Target, bacterial ribosome-binding factor A: METTRQNKISRLIQKELSEIFLLQTKAMNGVLVSVSAVRISPDMSIARVYLSVFPSEKSQEIVKNINDNMKSIRFELGTRVRHQLRIIPELKFFVDDSLDYVERIDELLKK

Starting nanobody (both chains are numbered sequentially): EVQLVESGGGVVQPGGSLRLSCAASGFSLVAYVMYWYRQAAGIERELIASINILIPPSYVDSVKGRFTISRDNSENTMYLQMNSLRAEDTGLYYCARASPPAGVENPHDPSSMAYWGQGTLVTVSS

Predicted complex (target, then binder):
């Protein structure tokens, strides 16, 4: 169970990363990256960031590239939140495939 | 104020290498899709490469495998590593940024860019 401070930091990171990704996805012709969830470690040293990627067949390639750019993304996040967080956690990005599952259930319910 | 300053151009023999720099100020370079262009004498500016945080960098066919775009966020600087240079690579090299962080849909049209550096000259001659 995350504390109130962990929840606040997770929501802040999710909000700011969502904006960073959204601003760049609009020019990437057919690619959409959204932040599904952020889980921060109890000591706040690591944030696990779960990403929904469209099209889903490109998700592994895109998440790998985002992880390769982790230091750049963390730097930009820090610029945005430096007045709210003294320490910016290390970021690790993962594919979140739960969106595909929800869409599959919605399709089944329509029939 | 948004400013872009290129450097690192020079004279090199065919097959040689150069690394160009684009120092950015007035904005965070990582937050924007960034571009390299070149212009040979009497020709319009040609898009050669772009970099972003989501997908691998893109290159036009004529430079693929020879040029590598990269950045250093602590210096707010973008780089173009140019290897196996050819005479046709001679020209002024510019870095550029569009108004929106996402860049533009047709970056082959240089008029879509809002900000340019002054250029750095690369001469490839034997």
């Amino acid at each position: 169970m995350e504390t109130t401070r962990q929840n606040k930091i997770s929501r802040l990171i999710q909000k700011e990363l969502s904006e960073i990704f959204l601003l760049q996805t609009k020019a990437m012709n057919g690619v959409l990256v959204s932040v599904s969830a952020v889980r921060i470690s109890p000591d706040m040293s690591i944030a696990r960031v779960y990403l929904s990627v469209f099209p889903s067949e490109k998700s592994q390639e895109i998440v790998k590239n985002i992880n390769d750019n982790m230091k750049s993304i963390r730097f930009e996040l820090g610029t945005r939140v430096r007045h709210q967080l003294r320490i910016i956690p290390e970021l690790k990005f993962f594919v979140d495939d739960s969106l595909d599952y929800v869409e599959r259930i919605d399709e089944l319910l329509k029939k | 104020e948004v400013q872009l300053v290129e450097s690192g151009g020079g004279v090199v023999q065919p097959g040689g290498s150069l690394r160009l720099s684009c120092a950015a100020s007035g904005f965070s370079l990582v937050a924007y899709v960034m571009y390299w262009y070149r212009q040979a004498a009497g020709i319009e500016r040609e898009l050669i490469a772009s970099i972003n945080i989501l997908i691998p960098p893109s290159y036009v066919d004529s430079v693929k495998g020879r040029f590598t775009i990269s950045r250093d966020n602590s210096e707010n600087t973008m780089y173009l590593q140019m290897n196996s240079l050819r005479a046709e690579d001679t020209g002024l090299y510019y870095c550029a940024r569009a108004s929106p962080p996402a860049g533009v849909e047709n970056p082959h049209d240089p008029s879509s860019m809002a900000y340019w550096g002054q250029g750095t000259l690369v001469t490839v001659s034997s």

All structures and binding outcomes here are model predictions, and none has been measured.

## Trial 1: Val30Ile and Pro101Gly

The binder's Val30, in CDR1, rests against target Ser72 and Glu76 and makes a backbone hydrogen bond to Gln24. Its Pro101, in CDR3, lies against target Leu23. In silico, the double replacement ties with the parent sequence, the best design so far, and is set aside. Ile30 adds contact with target Ile73 while Gly101 loses Leu23, so a gain and a loss may cancel.

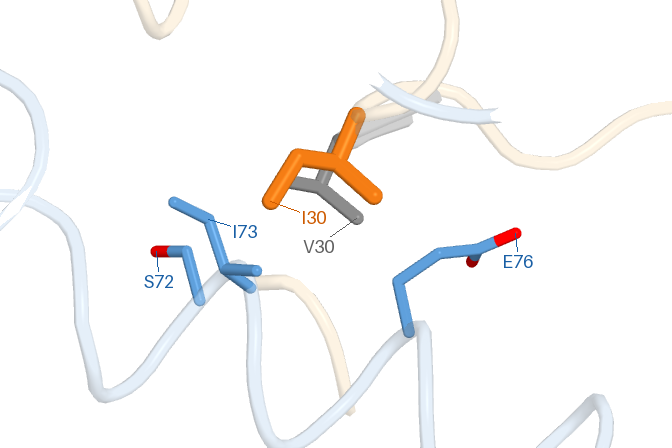
Val30Ile beside target Ser72, Ile73 and Glu76, with the old side chain gray, the new one orange and target residues blue. Dashes in these pictures mark polar contacts in a single prediction; the text follows the consensus of the predictions, so the two can differ.

## Trial 2: Tyr32Val and Gly103Ala

Tyr32 in CDR1 only grazes target Gln24, as Gly103 in CDR3 does target Ala27. Predicted performance is about level, and neither replacement is kept. Val32 gains a backbone hydrogen bond to Gln24, perhaps offset by those that CDR2 loses to target Asn65 and Asn69.

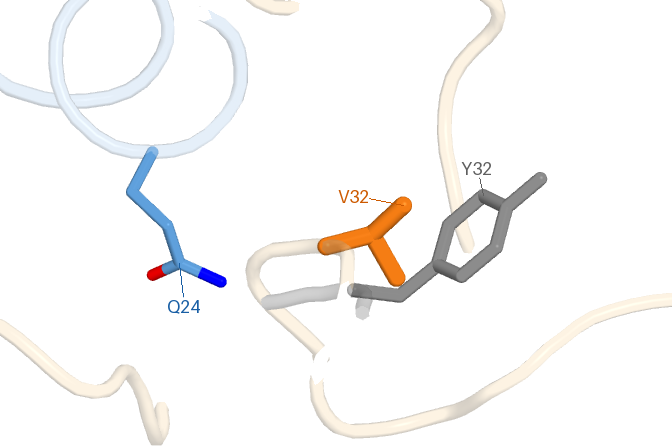
Tyr32Val beside target Gln24.

## Trial 3: Leu54Gln

Leu54 in CDR2 nestles among target Phe21, Gln24, Thr25, Met28 and Ile66. Glutamine underperforms in silico and is dropped. The model cannot place this variant reliably, probably because a polar amide suits the largely hydrophobic patch poorly.

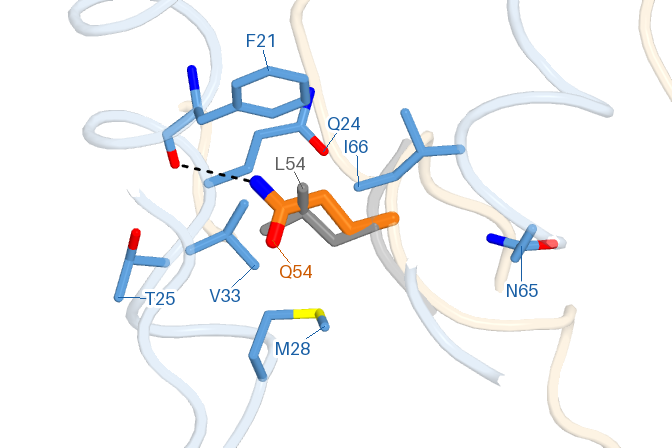
Leu54Gln among target Phe21, Thr25, Met28 and Ile66.

## Trial 4: Leu54Asn

The same leucine, whose backbone also bonds to target Asn65, becomes asparagine. This variant underperforms the parent sequence by a wide computed margin and is discarded. No dependable complex emerges. Asparagine is polar like glutamine but shorter, so it likely preserves even less of leucine's packing.

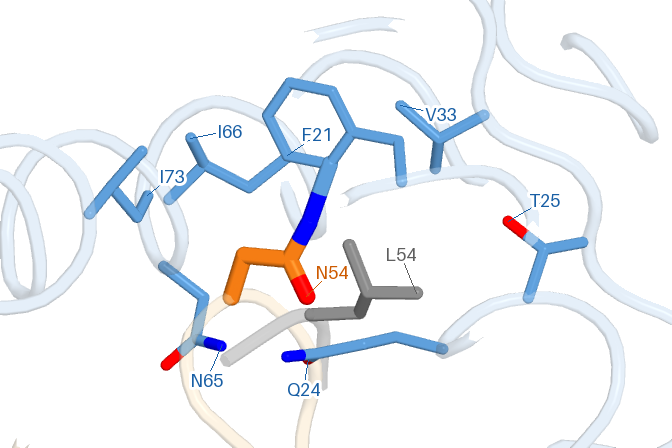
Leu54Asn among target Phe21, Val33, Ile66 and Ile73.

## Trial 5: Ile53Asp

Ile53 in CDR2 presses against target Phe21, Gln24 and Ile73, with backbone hydrogen bonds to Gln24 and Asn69. In silico, aspartate underperforms severely, so isoleucine stays. The variant's placement is uncertain, but the cost of burying a charge against nonpolar side chains is a plausible cause.

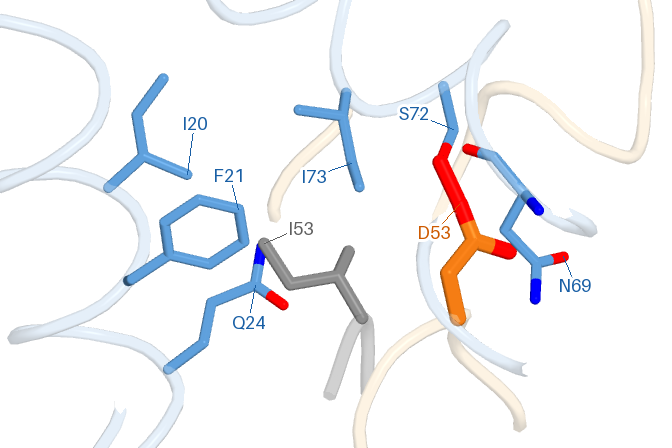
Ile53Asp near target Phe21, Gln24, Asn69 and Ile73.

## Trial 6: Val30His

Binder Val30 sits on the target helix carrying Ser72 and Glu76. With histidine there, the design underperforms in silico and is not kept. Its contacts cannot be assigned with confidence. Since isoleucine is tolerated in trial 1, the site may prefer an aliphatic group to a polar ring.

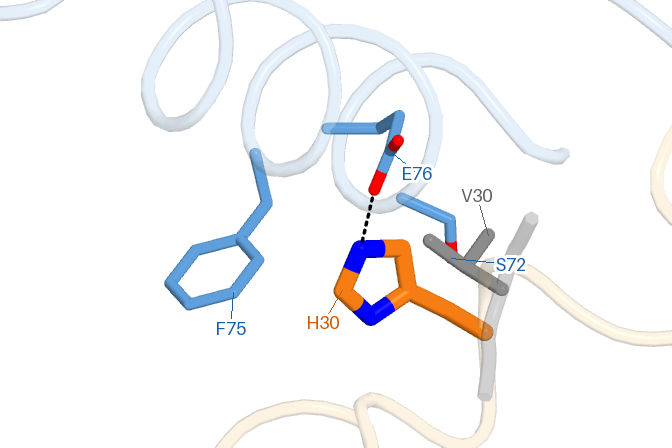
Val30His beside target Ser72, Phe75 and Glu76.

## Trial 7: Ser28His and Ala31Asp

In CDR1, Ser28 hydrogen-bonds to target Glu76, and the backbone of Ala31 to target Gln24. The pair greatly underperforms in silico and is dropped. No trustworthy pose results. Histidine may break serine's bond, and aspartate may repel Glu76, but their effects cannot be separated.

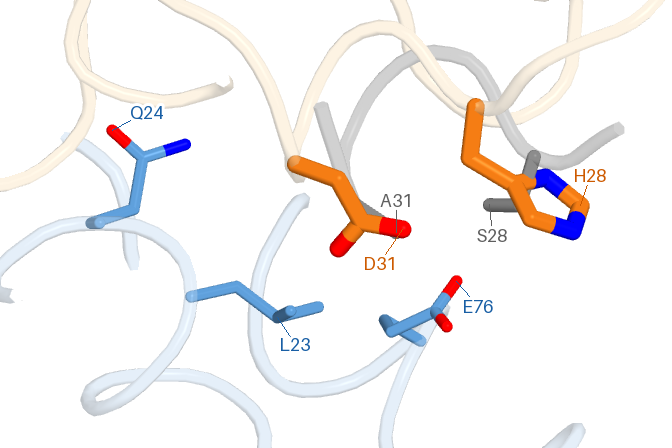
Ser28His and Ala31Asp near target Leu23, Gln24 and Glu76.

## Trial 8: Gly103Ile

Gly103 in CDR3 makes only glancing contact with target Ala27. The replacement outperforms in silico and becomes part of the parent sequence. Ile103 itself just brushes target Lys26, but binder Val104 now rests on Ala27, and binder Tyr32 on target Leu23. A sizeable side chain in place of flexible glycine may help indirectly, by shaping the loop.

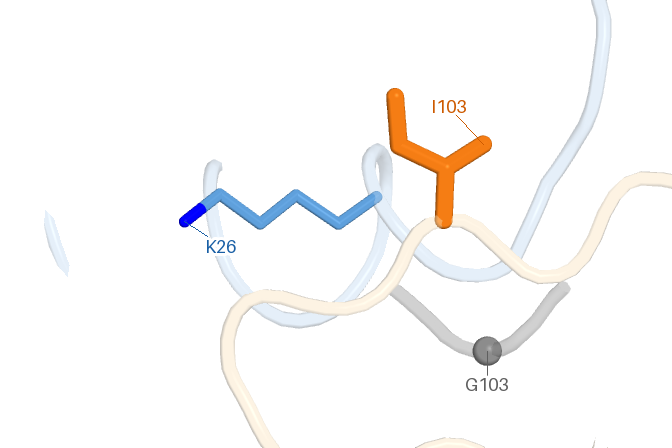
Gly103Ile near target Lys26, with the old binder laid onto the new pose.

## Trial 9: Ile55Gly

Ile55 in CDR2 leans on target Met28, and its backbone bonds to target Asn65. Removing the side chain makes little predicted difference, and the parent sequence stands. Gly55 only skims target Asn65 and Asn69, and a few contacts elsewhere lapse, suggesting that isoleucine's packing is dispensable.

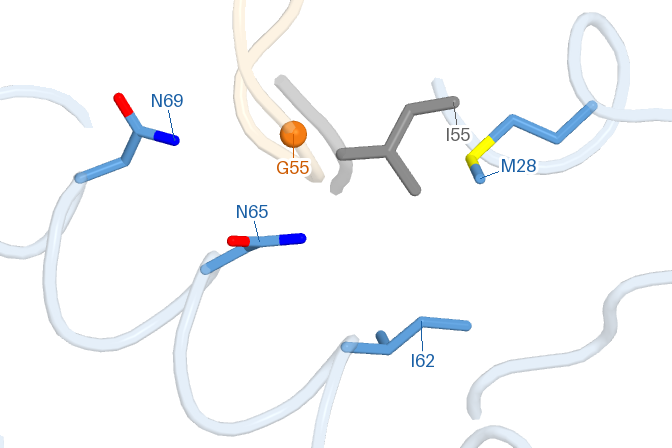
Ile55Gly near target Met28, Ile62, Asn65 and Asn69.

## Trial 10: Tyr35Met

Tyr35 in CDR1 scarcely reaches target Ala27. Methionine underperforms in silico, so tyrosine remains. Met35 finds no lasting target contact, and binder Val104 loses a backbone bond with target Lys26. The aromatic ring may therefore support neighbouring parts of the interface.

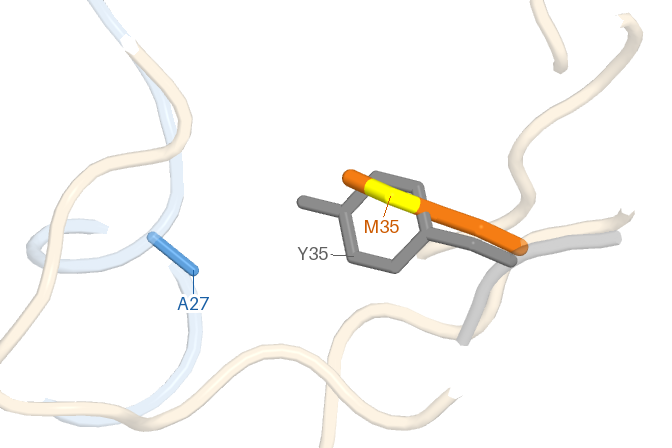
Tyr35Met beside target Ala27.

## Trial 11: Tyr32Phe

Binder Tyr32, lying against target Leu23, loses its hydroxyl. The variant roughly matches the parent sequence in silico and is not adopted. Phe32 touches target Leu23 and Gln24 only lightly, so neither the hydroxyl nor close packing seems essential here.

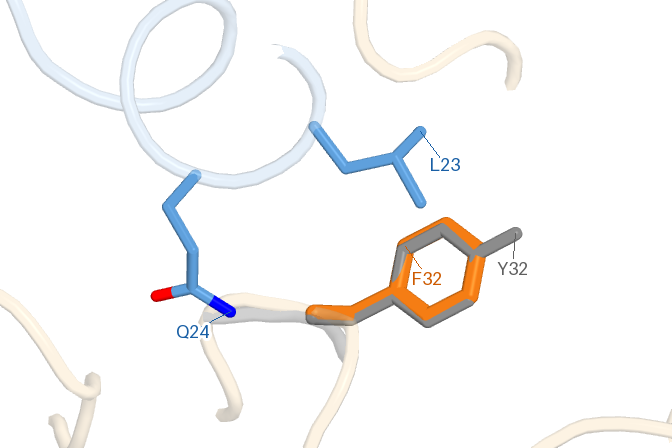
Tyr32Phe beside target Leu23 and Gln24.

## Trial 12: Ile103Gln

Ile103 in CDR3 has marginal contact with target Lys26. The computed outcome is essentially unchanged, and isoleucine is retained. Gln103 grazes the same lysine, which fits a role in loop shape more than a need for hydrophobic contact.

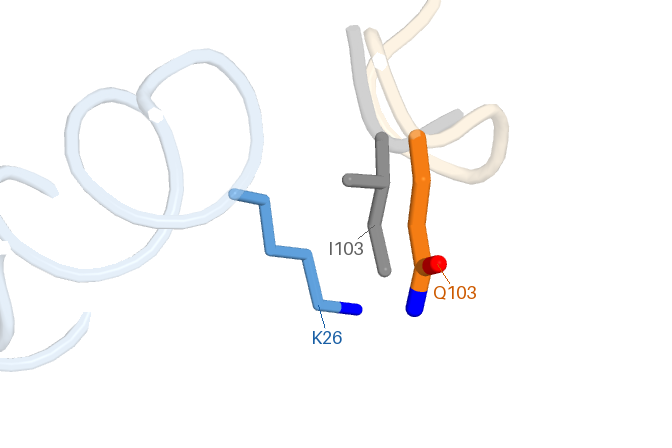
Ile103Gln beside target Lys26.

## Trial 13: Ile55Gly and Pro101Asp

Binder Ile55 contacts target Met28 and Asn65, while binder Pro101 now lies against target Lys26. Together the replacements outperform the parent sequence by a large margin in silico, and both are carried forward. Gly55 and Asp101 touch the target only faintly, but binder Pro100 gains a backbone hydrogen bond to Lys26. Ile55Gly alone is neutral in trial 9, which points to Asp101, by itself or together with Gly55. Its negative charge may suit the nearby lysine, and removing proline may let CDR3 adjust.

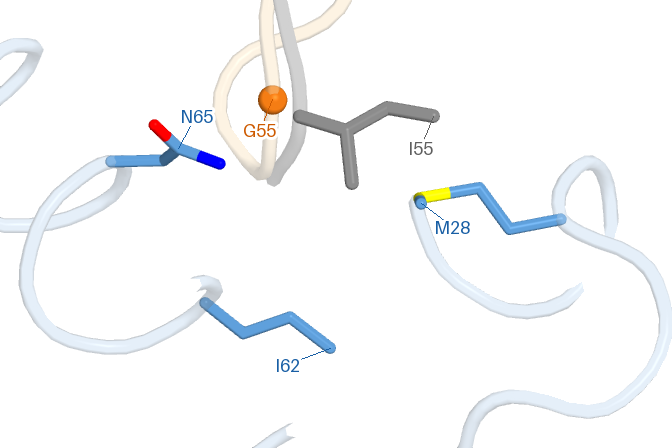
Ile55Gly near target Met28, Ile62 and Asn65.

## Trial 14: Tyr32Val and Pro56Leu

Binder Tyr32 rests on target Leu23, and Pro56 in CDR2 just meets target Asn65. This combination underperforms heavily in silico and is discarded. Val32 has no stable target contact, while Leu56 settles against target Met28, Ile62 and Asn65. The binder shifts, and its Ser28 and Val30 lose their hold on target Glu76. That loss may outweigh the new packing, though neither replacement can be blamed alone.

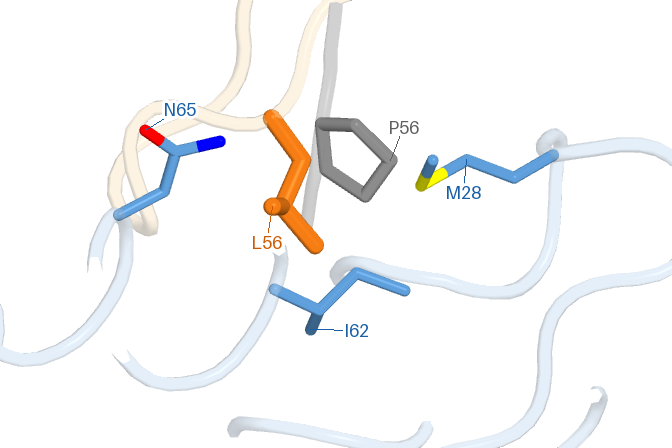
Pro56Leu near target Met28, Ile62 and Asn65, with the old binder laid onto the new pose.

## Trial 15: Ile53Leu

Binder Ile53 now sits against target Gln24, Asn69 and Ile73. Leucine outperforms it in silico and enters the parent sequence. Leu53 keeps both backbone hydrogen bonds and trades packing against Asn69 for target Ser72. Binder Val33 gains contact with target Met28, and binder Tyr35 bonds to the backbone of target Ala27, although binder Val30 loses its bond to Gln24. Moving the side-chain branch outward probably improves the fit while preserving hydrophobicity.

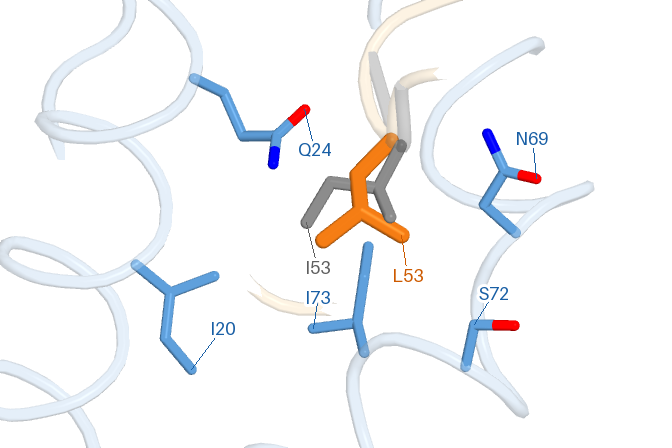
Ile53Leu among target Gln24, Asn69, Ser72 and Ile73.

## Trial 16: Gly55His

Binder Gly55 lies at the fringe of target Asn65 and Asn69. Histidine performs about equally in silico, so glycine stays. His55 reaches target Met28 and Ile62, again suggesting that packing from this position adds little.

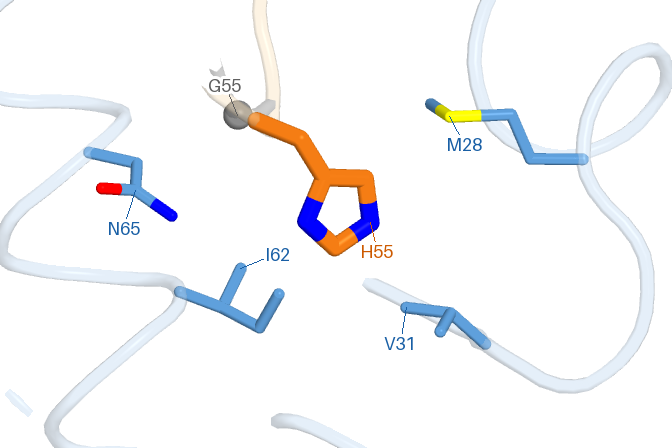
Gly55His near target Met28, Val31, Ile62 and Asn65.

## Trial 17: Ala31Asn

Ala31 in CDR1 touches target Glu76 and bonds through its backbone to target Gln24. In silico, the replacement underperforms and is dropped. Asn31 keeps both contacts, but binder Val33 and Tyr35 lose their links to target Met28 and Ala27. The larger side chain may nudge CDR1 out of position.

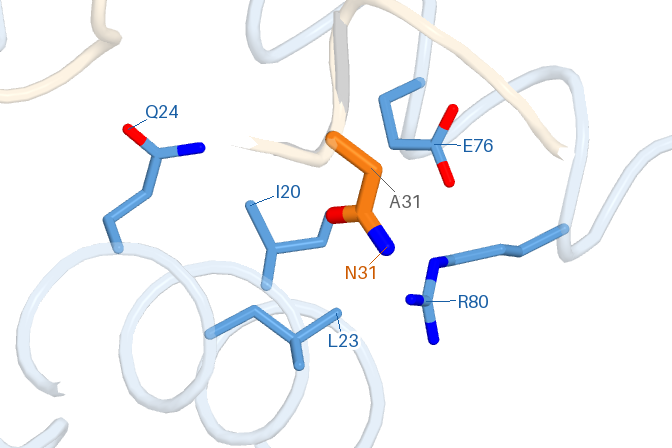
Ala31Asn near target Leu23, Gln24, Glu76 and Arg80.

## Trial 18: Pro56Gln

Binder Pro56 has only slight contact with target Asn65. Glutamine underperforms sharply in silico, and proline is retained. The model settles on no reliable arrangement. Contacts do not explain so large a loss, though proline's rigid backbone may hold CDR2 in shape.

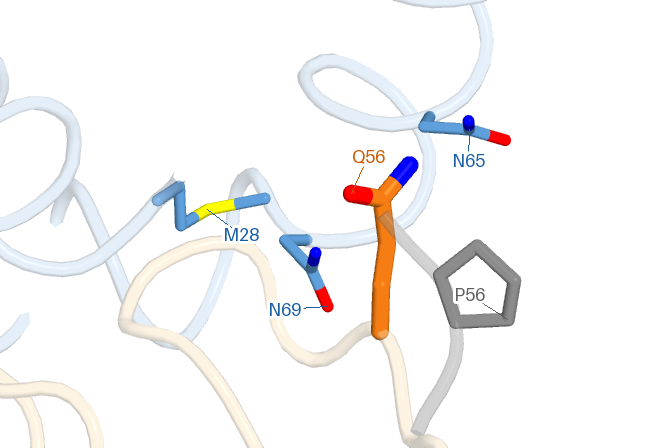
Pro56Gln near target Met28, Asn65 and Asn69, with the variant laid onto the earlier pose.

## Trial 19: Tyr35Thr

Binder Tyr35 hydrogen-bonds to the backbone of target Ala27. The threonine variant underperforms in silico and is not kept. Thr35 makes no persistent target contact, and binder Val104 again loses its bond with target Lys26. Like methionine, threonine probably cannot supply the support of tyrosine's ring.

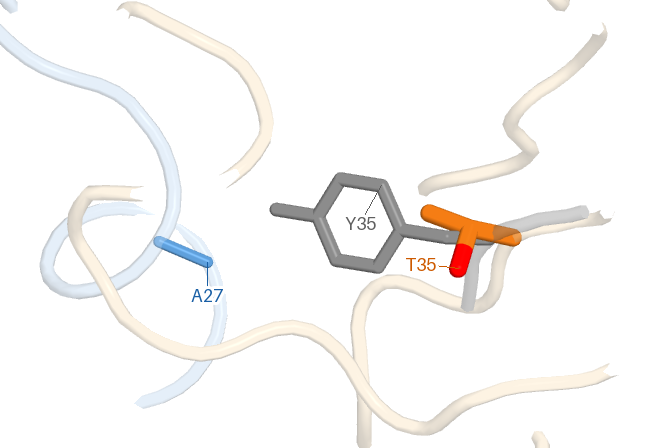
Tyr35Thr beside target Ala27.

## The best design

The design from trial 15 ranks highest and far outperforms the start in silico, with a confidently predicted interface. It carries Ile53Leu, Ile55Gly, Pro101Asp and Gly103Ile.

Final sequence: EVQLVESGGGVVQPGGSLRLSCAASGFSLVAYVMYWYRQAAGIERELIASINLLGPPSYVDSVKGRFTISRDNSENTMYLQMNSLRAEDTGLYYCARASPDAIVENPHDPSSMAYWGQGTLVTVSS

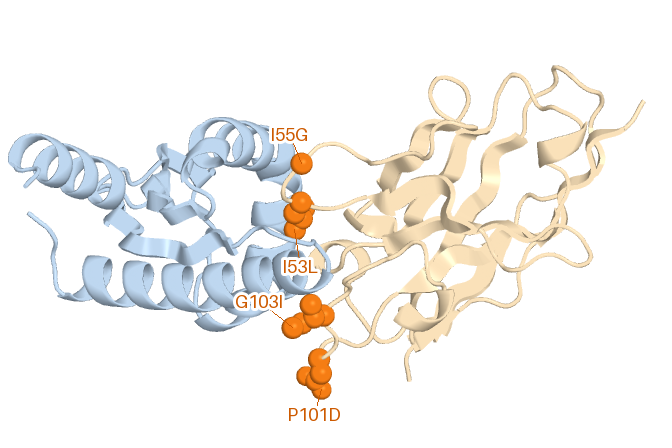
The final complex, with the target pale blue, the binder pale orange and side chains that differ from the start as orange spheres.

## What this target wants

The predictions favor hydrophobic side chains at binder positions 53 and 54, with leucine the best tried at each, facing target Phe21, Gln24, Met28, Ile66 and Ile73. In CDR1, they favor keeping Ser28, an aliphatic residue at 30 and a small one at 31 against target Glu76, along with Tyr35 near target Ala27. In CDR3, they favor aspartate at 101, tested alongside Gly55, and isoleucine or glutamine at 103, in a loop whose Val104 bonds to the backbone of target Lys26.

Binder position 55 tolerates very different side chains, whereas Pro56 appears important despite its minimal contact. The replacements predicted to be worth avoiding are polar or charged residues at 53 and 54, histidine at 30, larger polar residues at 31, and those that remove Tyr35 or Pro56.